The starting nanobody covered a mostly helical surface of its target, a DUF2524 family protein from Bacillaceae. The patch took in the C-terminal end of the chain, part of an earlier helix and a nearby loop. All structures and effects on binding described here were computed, not measured.

Target sequence: MATRASVDDHIHRAEEVLTFAEKQLNESKKQEHYNEEGYSQAQLELEKLAYDLDTLMQSGNQQQKEQVYRIQLQVRQLQQHMILNEF

Starting nanobody: QVQLVETGGGLVQAGGSLRLSCAASGNIFGISAMGWFRQAPGKQRELVAAITREGVAVYADSVKGRFTISRDNTKGSVYLQMNSLKPEDTAVYYCAAVRRLEGGERIYYWGRGTQVTVSS

Predicted starting complex, target first:
Amino acid sequence: MATRASVDDHIHRAEEVLTFAEKQLNESKKQEHYNEEGYSQAQLELEKLAYDLDTLMQSGNQQQKEQVYRIQLQVRQLQQHMILNEF
Amino acid sequence: QVQLVETGGGLVQAGGSLRLSCAASGNIFGISAMGWFRQAPGKQRELVAAITREGVAVYADSVKGRFTISRDNTKGSVYLQMNSLKPEDTAVYYCAAVRRLEGGERIYYWGRGTQVTVSS
Repeated sequence: MATRASVDDHIHRAEEVLTFAEKQLNESKKQEHYNEEGYSQAQLELEKLAYDLDTLMQSGNQQQKEQVYRIQLQVRQLQQHMILNEF
Repeated sequence: QVQLVETGGGLVQAGGSLRLSCAASGNIFGISAMGWFRQAPGKQRELVAAITREGVAVYADSVKGRFTISRDNTKGSVYLQMNSLKPEDTAVYYCAAVRRLEGGERIYYWGRGTQVTVSS
């Protein structure tokens, strides 16, 4: 069960995960500093975050749900970019 | 070396369903992503869906909500459940896999393709 403090903790976690994943994506595009382990870890962390955000959407007030939804869109977009970058 | 074999294609009426399967054989360790591409006559090959080892999936806009990709990492298999099929889904469907090397280089594996024909 999510609380307001718990939602805030997930938002901070989401920002850290998104920053880390975006860095891994950008580095893989340059190929100078490609780190397969970092890239794979970023994809794993994004998926864990997506799962947690889906759970969080089932609780919380309307304002928190709107915040979480916007983060979900960012997570989905970045996951998309990282998967497509594989191909 | 990895070999990919598609099955499950065929002729189906609009609104129908098909399930495509792709079996990978050989050294399947290190495959980071698998996916389905399609090519209709006179058109360029396009991505339909792709899925990572971690189970994260992406879909072309034209198939979202109708198609579902899934992956069995133990078998090295990938599947595409296609529902609510439309004549514009008619194409040869190709299974693809990619292995990413330490230097950023990628090795691609492609199947022979399976024909999907959706009649109106």

Numbering is sequential along each chain, with no antibody scheme. The target's terminal Phe87 lay against binder Ala33, Phe37, Ala50, Val98 and Tyr108. Target Glu86 formed a hydrogen bond with binder Ser32 and a salt bridge with binder Arg100, while CDR2 covered target Ile83.

## Variant 1: V56I/V98L

With V56I/V98L swapped in, the nanobody was predicted to bind more weakly than the starting design, which remained the template. CDR2 Val56 had rested against target Glu47, Gln79 and Ile83, and CDR3 Val98 against Glu86 and Phe87. The variant could not be placed reliably, so one or both sites may have lacked room for an extra carbon.

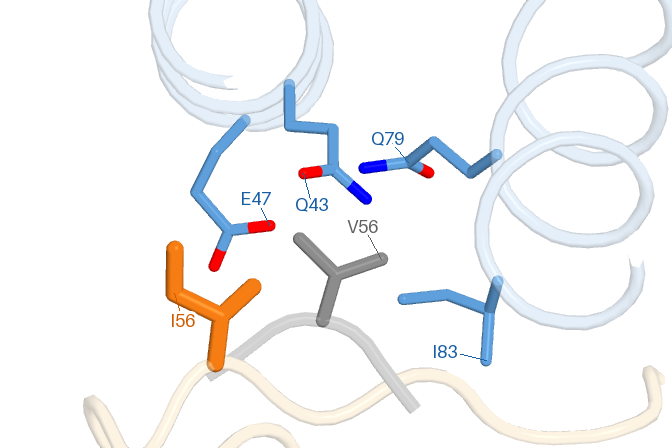
V56I beside target Glu47, Gln79 and Ile83, with the old side chain gray, the new one orange and target residues blue. Here and below, any dashes link polar atoms that lie close in one sampled model; a bond that most other predictions lack is treated as absent in the text.

## Variant 2: A57T/E102P

The modelled interaction of A57T/E102P lost strength against the template. CDR2 Ala57 had only grazed target Ile83, as had CDR3 Glu102 at Tyr34. No dependable pose emerged to explain the loss, though proline may have restricted the loop.

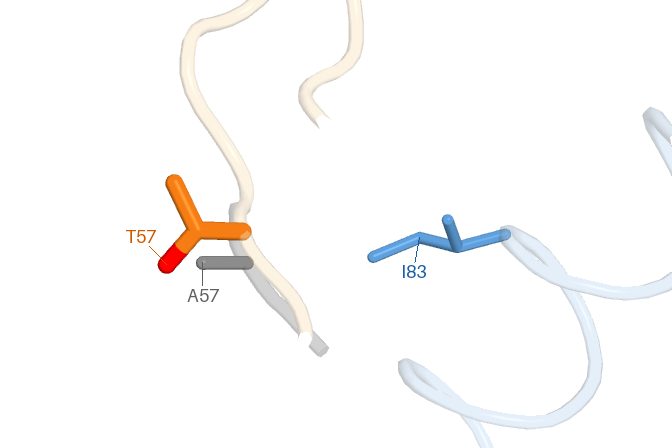
A57T beside target Ile83.

## Variant 3: Y59A/V98L

Next came Y59A/V98L, which hurt predicted binding and left the pose uncertain. CDR2 Tyr59 had scarcely reached target Gln80, whereas binder Val98 had sat against Glu86 and Phe87. A second loss involving V98L cast suspicion on leucine, although it was never tested alone.

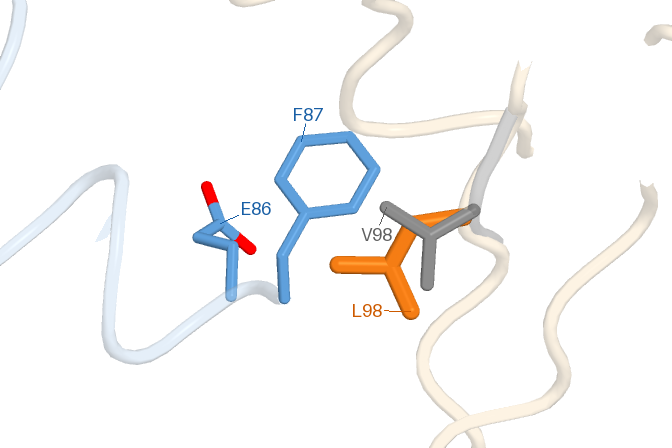
V98L beside target Glu86 and Phe87.

## Variant 4: A33T/Y59T

Swapping in A33T/Y59T left predicted binding about level with the template, which was retained. In CDR1, Thr33 met target Glu86 and Phe87 as alanine had, and binder Thr59 stayed marginal at Gln80. Binder Ala50 lost its packing with target Phe87, as did Val56 with Ile83, at no evident net cost.

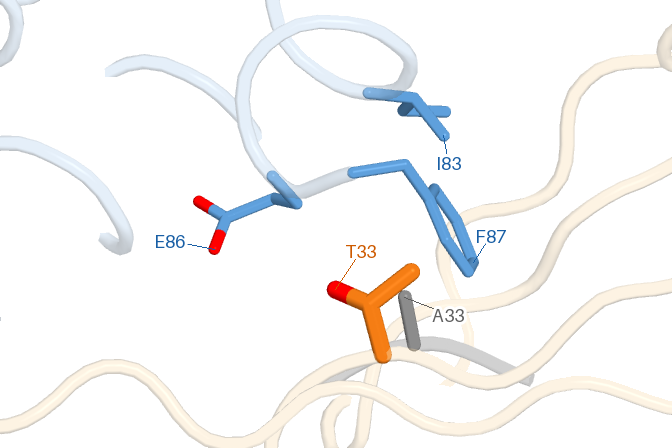
A33T beside target Ile83, Glu86 and Phe87.

## Variant 5: A57Q/R100T

The computed interaction of A57Q/R100T was weaker than the template's, and no reliable pose was found. Binder Ala57 had been peripheral, but CDR3 Arg100 had packed and hydrogen-bonded with target Tyr34 and paired with Glu86. Short, neutral threonine could not form that salt bridge, a plausible contributor to the loss.

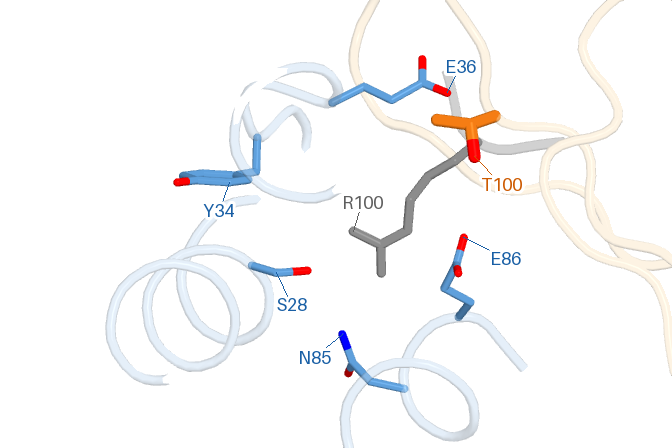
R100T beside target Tyr34, Glu36 and Glu86.

## Variant 6: E54Q/Y59W

As for E54Q/Y59W, it reduced predicted binding. CDR2 Glu54 had skimmed target Ser40, Gln43 and Leu44, and binder Tyr59 had skimmed Gln80. The mutations removed a charge and enlarged a ring, but with the new pose uncertain, the contacts did not explain the result.

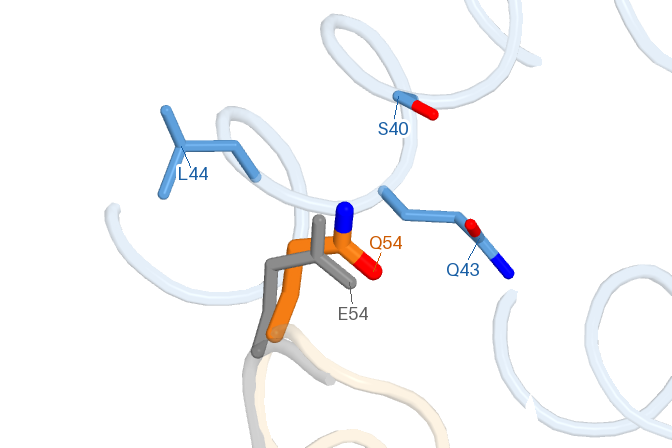
E54Q, laid onto the template's pose, near target Ser40, Gln43 and Leu44.

## Variant 7: G35Y/L101W

Introducing G35Y/L101W gave a weaker predicted binder with no trustworthy placement. CDR1 Gly35 had just reached target Phe87, and CDR3 Leu101 had just reached Tyr34. A tyrosine in place of glycine may have crowded the space that Phe87 occupied, though the tryptophan could also have contributed.

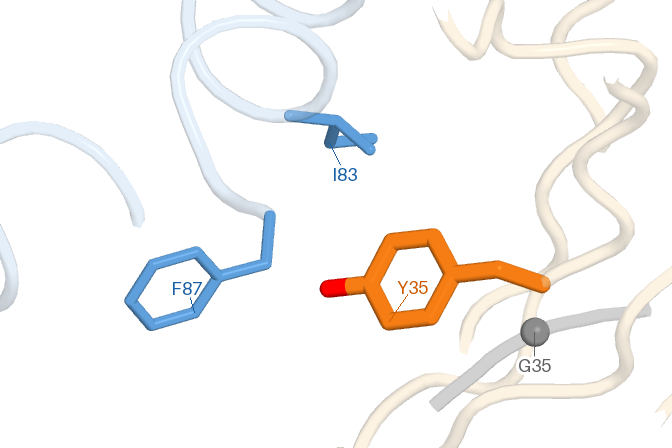
G35Y beside target Ile83 and Phe87.

## Variant 8: V58F/Y108H

The predicted interaction of V58F/Y108H gained greatly in strength, and this variant became the template. CDR2 Val58 had covered target Gln80 and Ile83, and the broader phenylalanine reached Arg76 and Gln79 as well. CDR3 His108 kept tyrosine's packing against target Phe87 and added a hydrogen bond to its backbone. Either mutation could have driven the gain.

Elsewhere, binder Ala50 picked up target Ile83, Val56 picked up Leu44, and the Tyr59 backbone bonded to Arg76. Binder Ser32 lost its bond to Glu86, while Thr52 and Val56 no longer packed against Ile83.

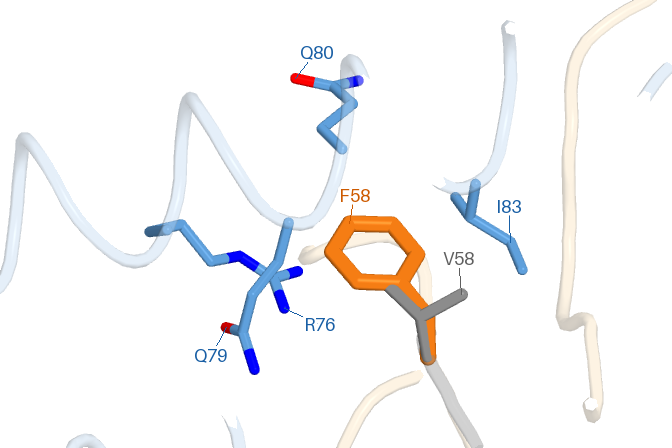
V58F, with the old binder laid onto the new pose, beside target Arg76, Gln79, Gln80 and Ile83.

## Variant 9: G55V/R106H

The next pair, G55V/R106H, hurt modelled binding and was dropped. CDR2 Gly55 had brushed target Glu47, whereas valine found no lasting contact. In CDR3, Arg106's hydrogen bond to the target Asn85 backbone gave way to histidine packing against Glu86. Losing either that bond or glycine's backbone freedom could have been responsible.

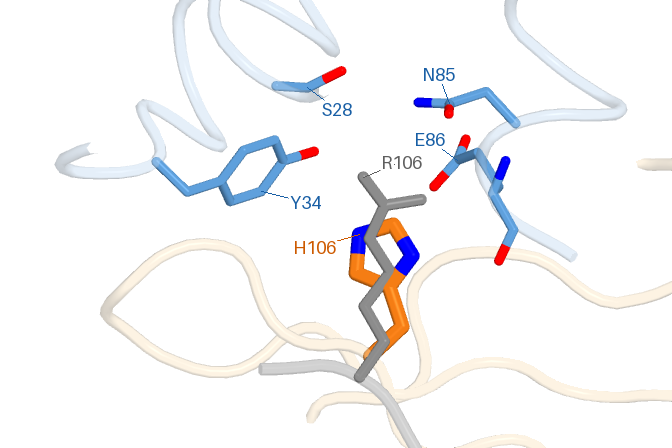
R106H beside target Asn85 and Glu86.

## Variant 10: A57T/R100H

With A57T/R100H swapped in, the nanobody ended up a stronger predicted binder and became the template. Binder Ala57 had hardly met target Glu47, but Thr57 hydrogen-bonded to it through its own backbone. Binder His100 preserved arginine's hydrogen bond and packing with target Tyr34, while giving up Glu36 and the Glu86 salt bridge. A strongly basic side chain therefore seemed unnecessary here, provided it could still bond and pack.

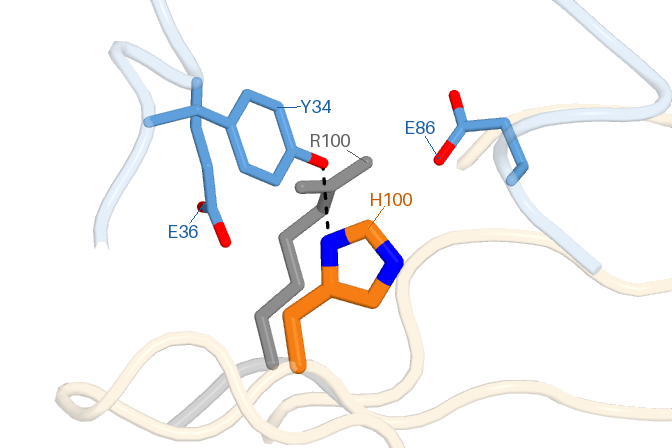
R100H beside target Tyr34, Glu36 and Glu86.

## Variant 11: E105K/R106K

The computed interaction of E105K/R106K fell far below the template's. CDR3 Glu105 had grazed target Glu32, and lysine found no steady partner despite its complementary charge. Binder Lys106 kept the bond to the target Asn85 backbone but lost arginine's packing there. Binder His100 gained a bond to Glu86, while Thr57 lost its bond to Glu47 and Val56 its packing with Gln43. These modest changes did not clearly explain so large a drop.

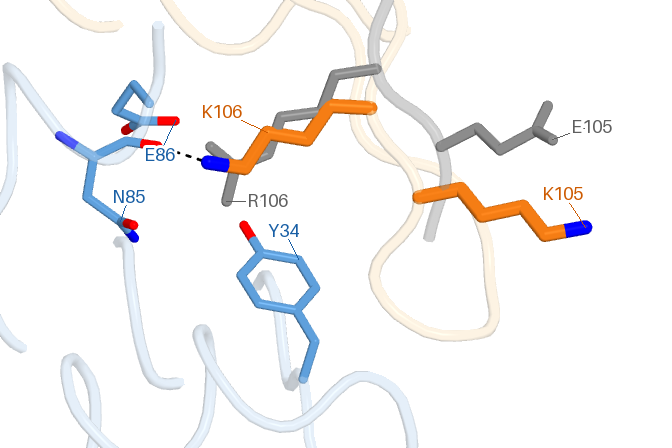
E105K/R106K with target Tyr34, Asn85 and Glu86.

## Variant 12: G55L/G103S

G55L/G103S followed, and it weakened predicted binding. Binder Gly55 and Gly103 had lightly touched target Glu47 and Glu32, respectively, and neither replacement held a contact. Both variants that replaced Gly55 had now lost ground, suggesting that glycine supported the shape of CDR2.

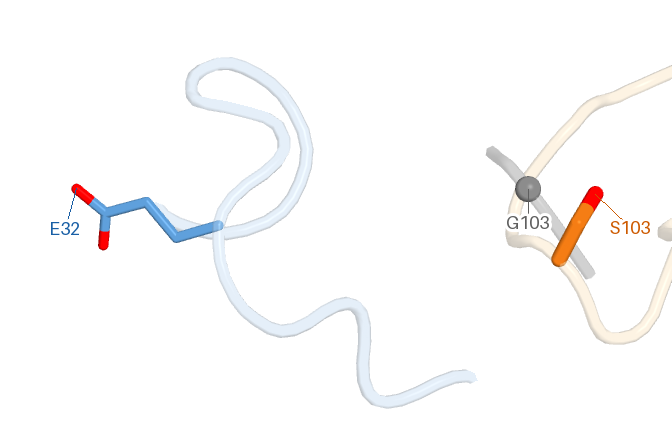
G103S near target Glu32.

## Variant 13: T52S/F58N

Swapping in T52S/F58N produced a far weaker predicted binder that could not be positioned confidently. CDR2 Thr52 had made only glancing contact with target Gln43, Ile83 and Glu86, whereas binder Phe58 had spanned Arg76, Gln79, Gln80 and Ile83. Exchanging that ring for a small polar amide was the likelier cause.

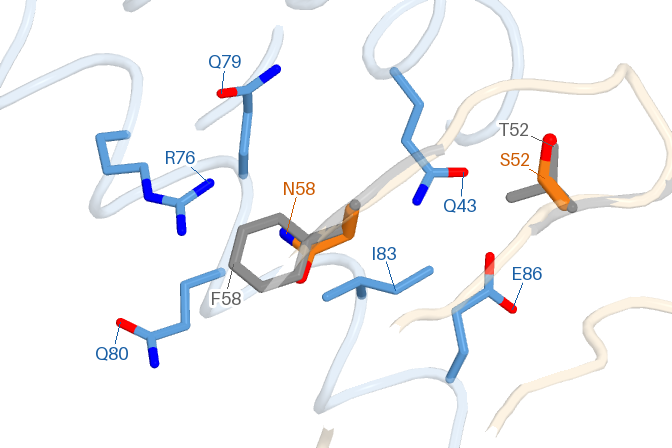
T52S/F58N, laid onto the template's pose, with target Gln43, Arg76, Gln79, Gln80, Ile83 and Glu86.

## Variant 14: T52D/V98T

The modelled interaction of T52D/V98T gained strength, making it the new template. Binder Asp52 packed against target Ile83, which threonine had only brushed. Binder Thr98 traded valine's packing with Glu86 and Phe87 for a hydrogen bond to the Glu86 backbone. Threonine offers a hydroxyl in roughly valine's shape, which may have suited this spot.

The pose also shifted, further complicating attribution. Binder Ser32 regained its bond to target Glu86, Glu54 met Glu47, and Val56 met Gln79. Packing was lost between binder Leu47 and target Leu84, Ala50 and Ile83, and Val56 and Gln43.

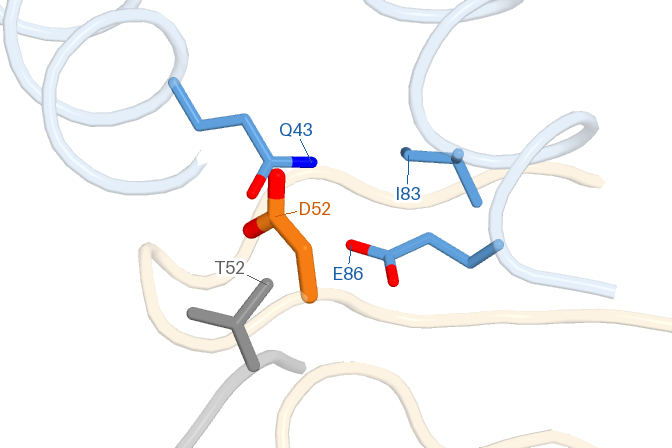
T52D beside target Gln43, Ile83 and Glu86.

## Variant 15: T98Y/H100I

As for T98Y/H100I, it severely hurt predicted binding and left no credible pose. Binder Thr98 had bonded to the target Glu86 backbone, while binder His100 now bonded to Glu86 and leaned on Glu36. Tyrosine was probably too bulky, and isoleucine's side chain could not hydrogen-bond.

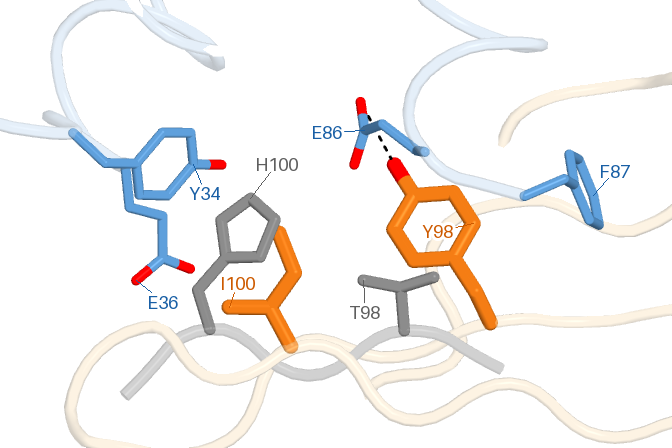
T98Y/H100I with target Tyr34, Glu36, Glu86 and Phe87.

## Variant 16: E54F/E102D

With E54F/E102D in place, the nanobody was expected to bind much like the template, which was kept. Binder Glu54 had lain against target Leu44 and Glu47, and phenylalanine covered Ser40, Gln43 and Leu44 instead, apparently an even exchange. Neither acid at binder position 102 held a contact, and the Thr57 backbone gained a bond to target Arg76.

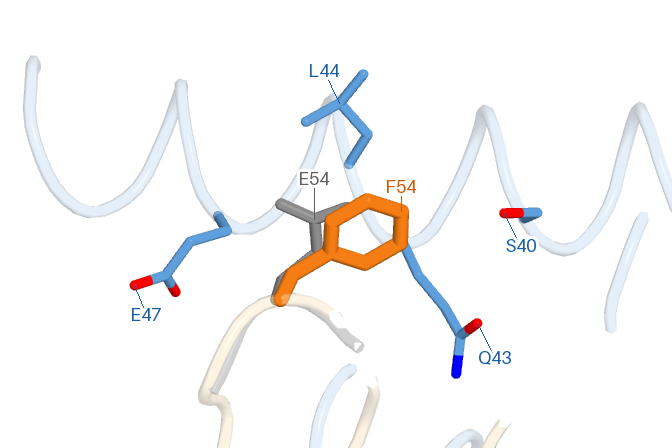
E54F beside target Ser40, Gln43, Leu44 and Glu47.

## Variant 17: E54R/T98G

The predicted interaction of E54R/T98G was far weaker than the template's. Binder Arg54 left target Leu44 and Glu47 to hydrogen-bond with Ser40 and Gln41, while Gly98 lost threonine's bond to the Glu86 backbone. Binder Phe37 and Leu47 gained packing with target Leu84, and Ala50 with Ile83, but Asp52 left Ile83 and Val56 left both Gln79 and Ile83. The new contacts apparently failed to offset the losses, though neither mutation was isolated.

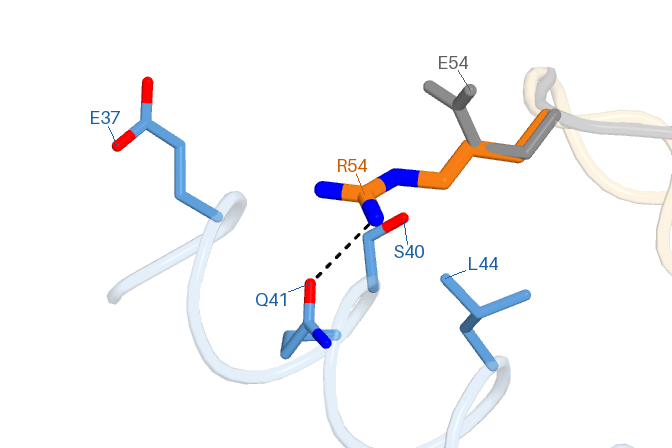
E54R, with the old binder laid onto the new pose, near target Glu37, Ser40, Gln41 and Leu44.

## Variant 18: T98S/R106K

Then came T98S/R106K, which made little difference to predicted binding and was not carried forward. Binder Ser98 bonded to and packed against target Glu86, in place of threonine's bond to its backbone, suggesting that either small hydroxyl residue served. Binder Lys106 retained arginine's Asn85 backbone bond and Glu86 packing, and added another bond to Asn85. Lysine was thus tolerated here, so variant 11's loss may have reflected E105K or the earlier pose.

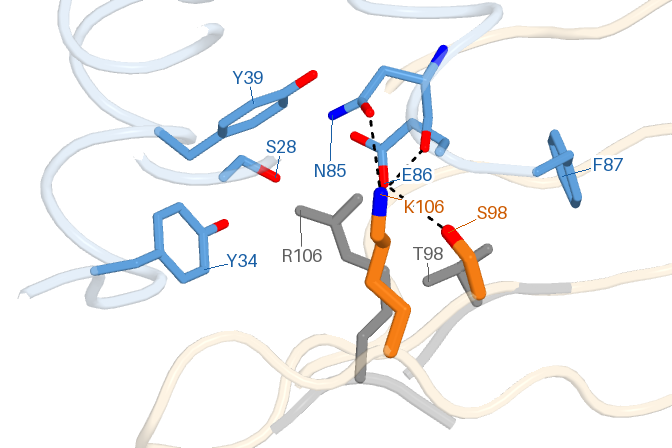
T98S/R106K with target Asn85, Glu86 and Phe87.

## The resulting design

Variant 14 was the best overall, carrying T52D/A57T/V58F/V98T/R100H/Y108H. Its predicted binding was far better than the starting design's, with moderate confidence in the modelled interface.

Final nanobody: QVQLVETGGGLVQAGGSLRLSCAASGNIFGISAMGWFRQAPGKQRELVAAIDREGVTFYADSVKGRFTISRDNTKGSVYLQMNSLKPEDTAVYYCAATRHLEGGERIHYWGRGTQVTVSS

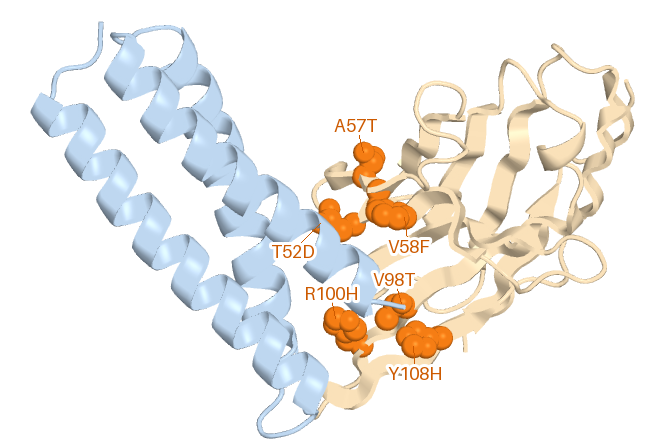
The final complex, with the target pale blue, the binder pale orange and side chains that differ from the start as orange spheres.

The predictions favored a binder that enclosed target Phe87 and offered hydrogen bonds to the residues just before it. Binder Ala33, Phe37, Ala50, Ala96 and His108 surrounded the ring with small or aromatic side chains. Binder Ser32, Thr98, His100 and His108 bonded to target Glu86, and Arg106 to the Asn85 backbone. The preferred combination was a small hydroxyl residue at binder position 98, histidines at 100 and 108, and a long basic side chain at 106.

Along the helices, the predictions favored an aromatic ring at binder position 58, which finally rested on target Leu84. Binder Asp52 and Val56 covered Ile83, the Thr57 backbone bonded to Gln80, and Arg53 paired with Glu36. Binder position 54 accepted glutamate or phenylalanine.

The computed outcomes argued against leucine, tyrosine or glycine at binder position 98, threonine or isoleucine at 100, a small polar residue at 58, and bulky replacements for Gly35 or Gly55. Because all mutations came in pairs, each of these single-position preferences remained an inference.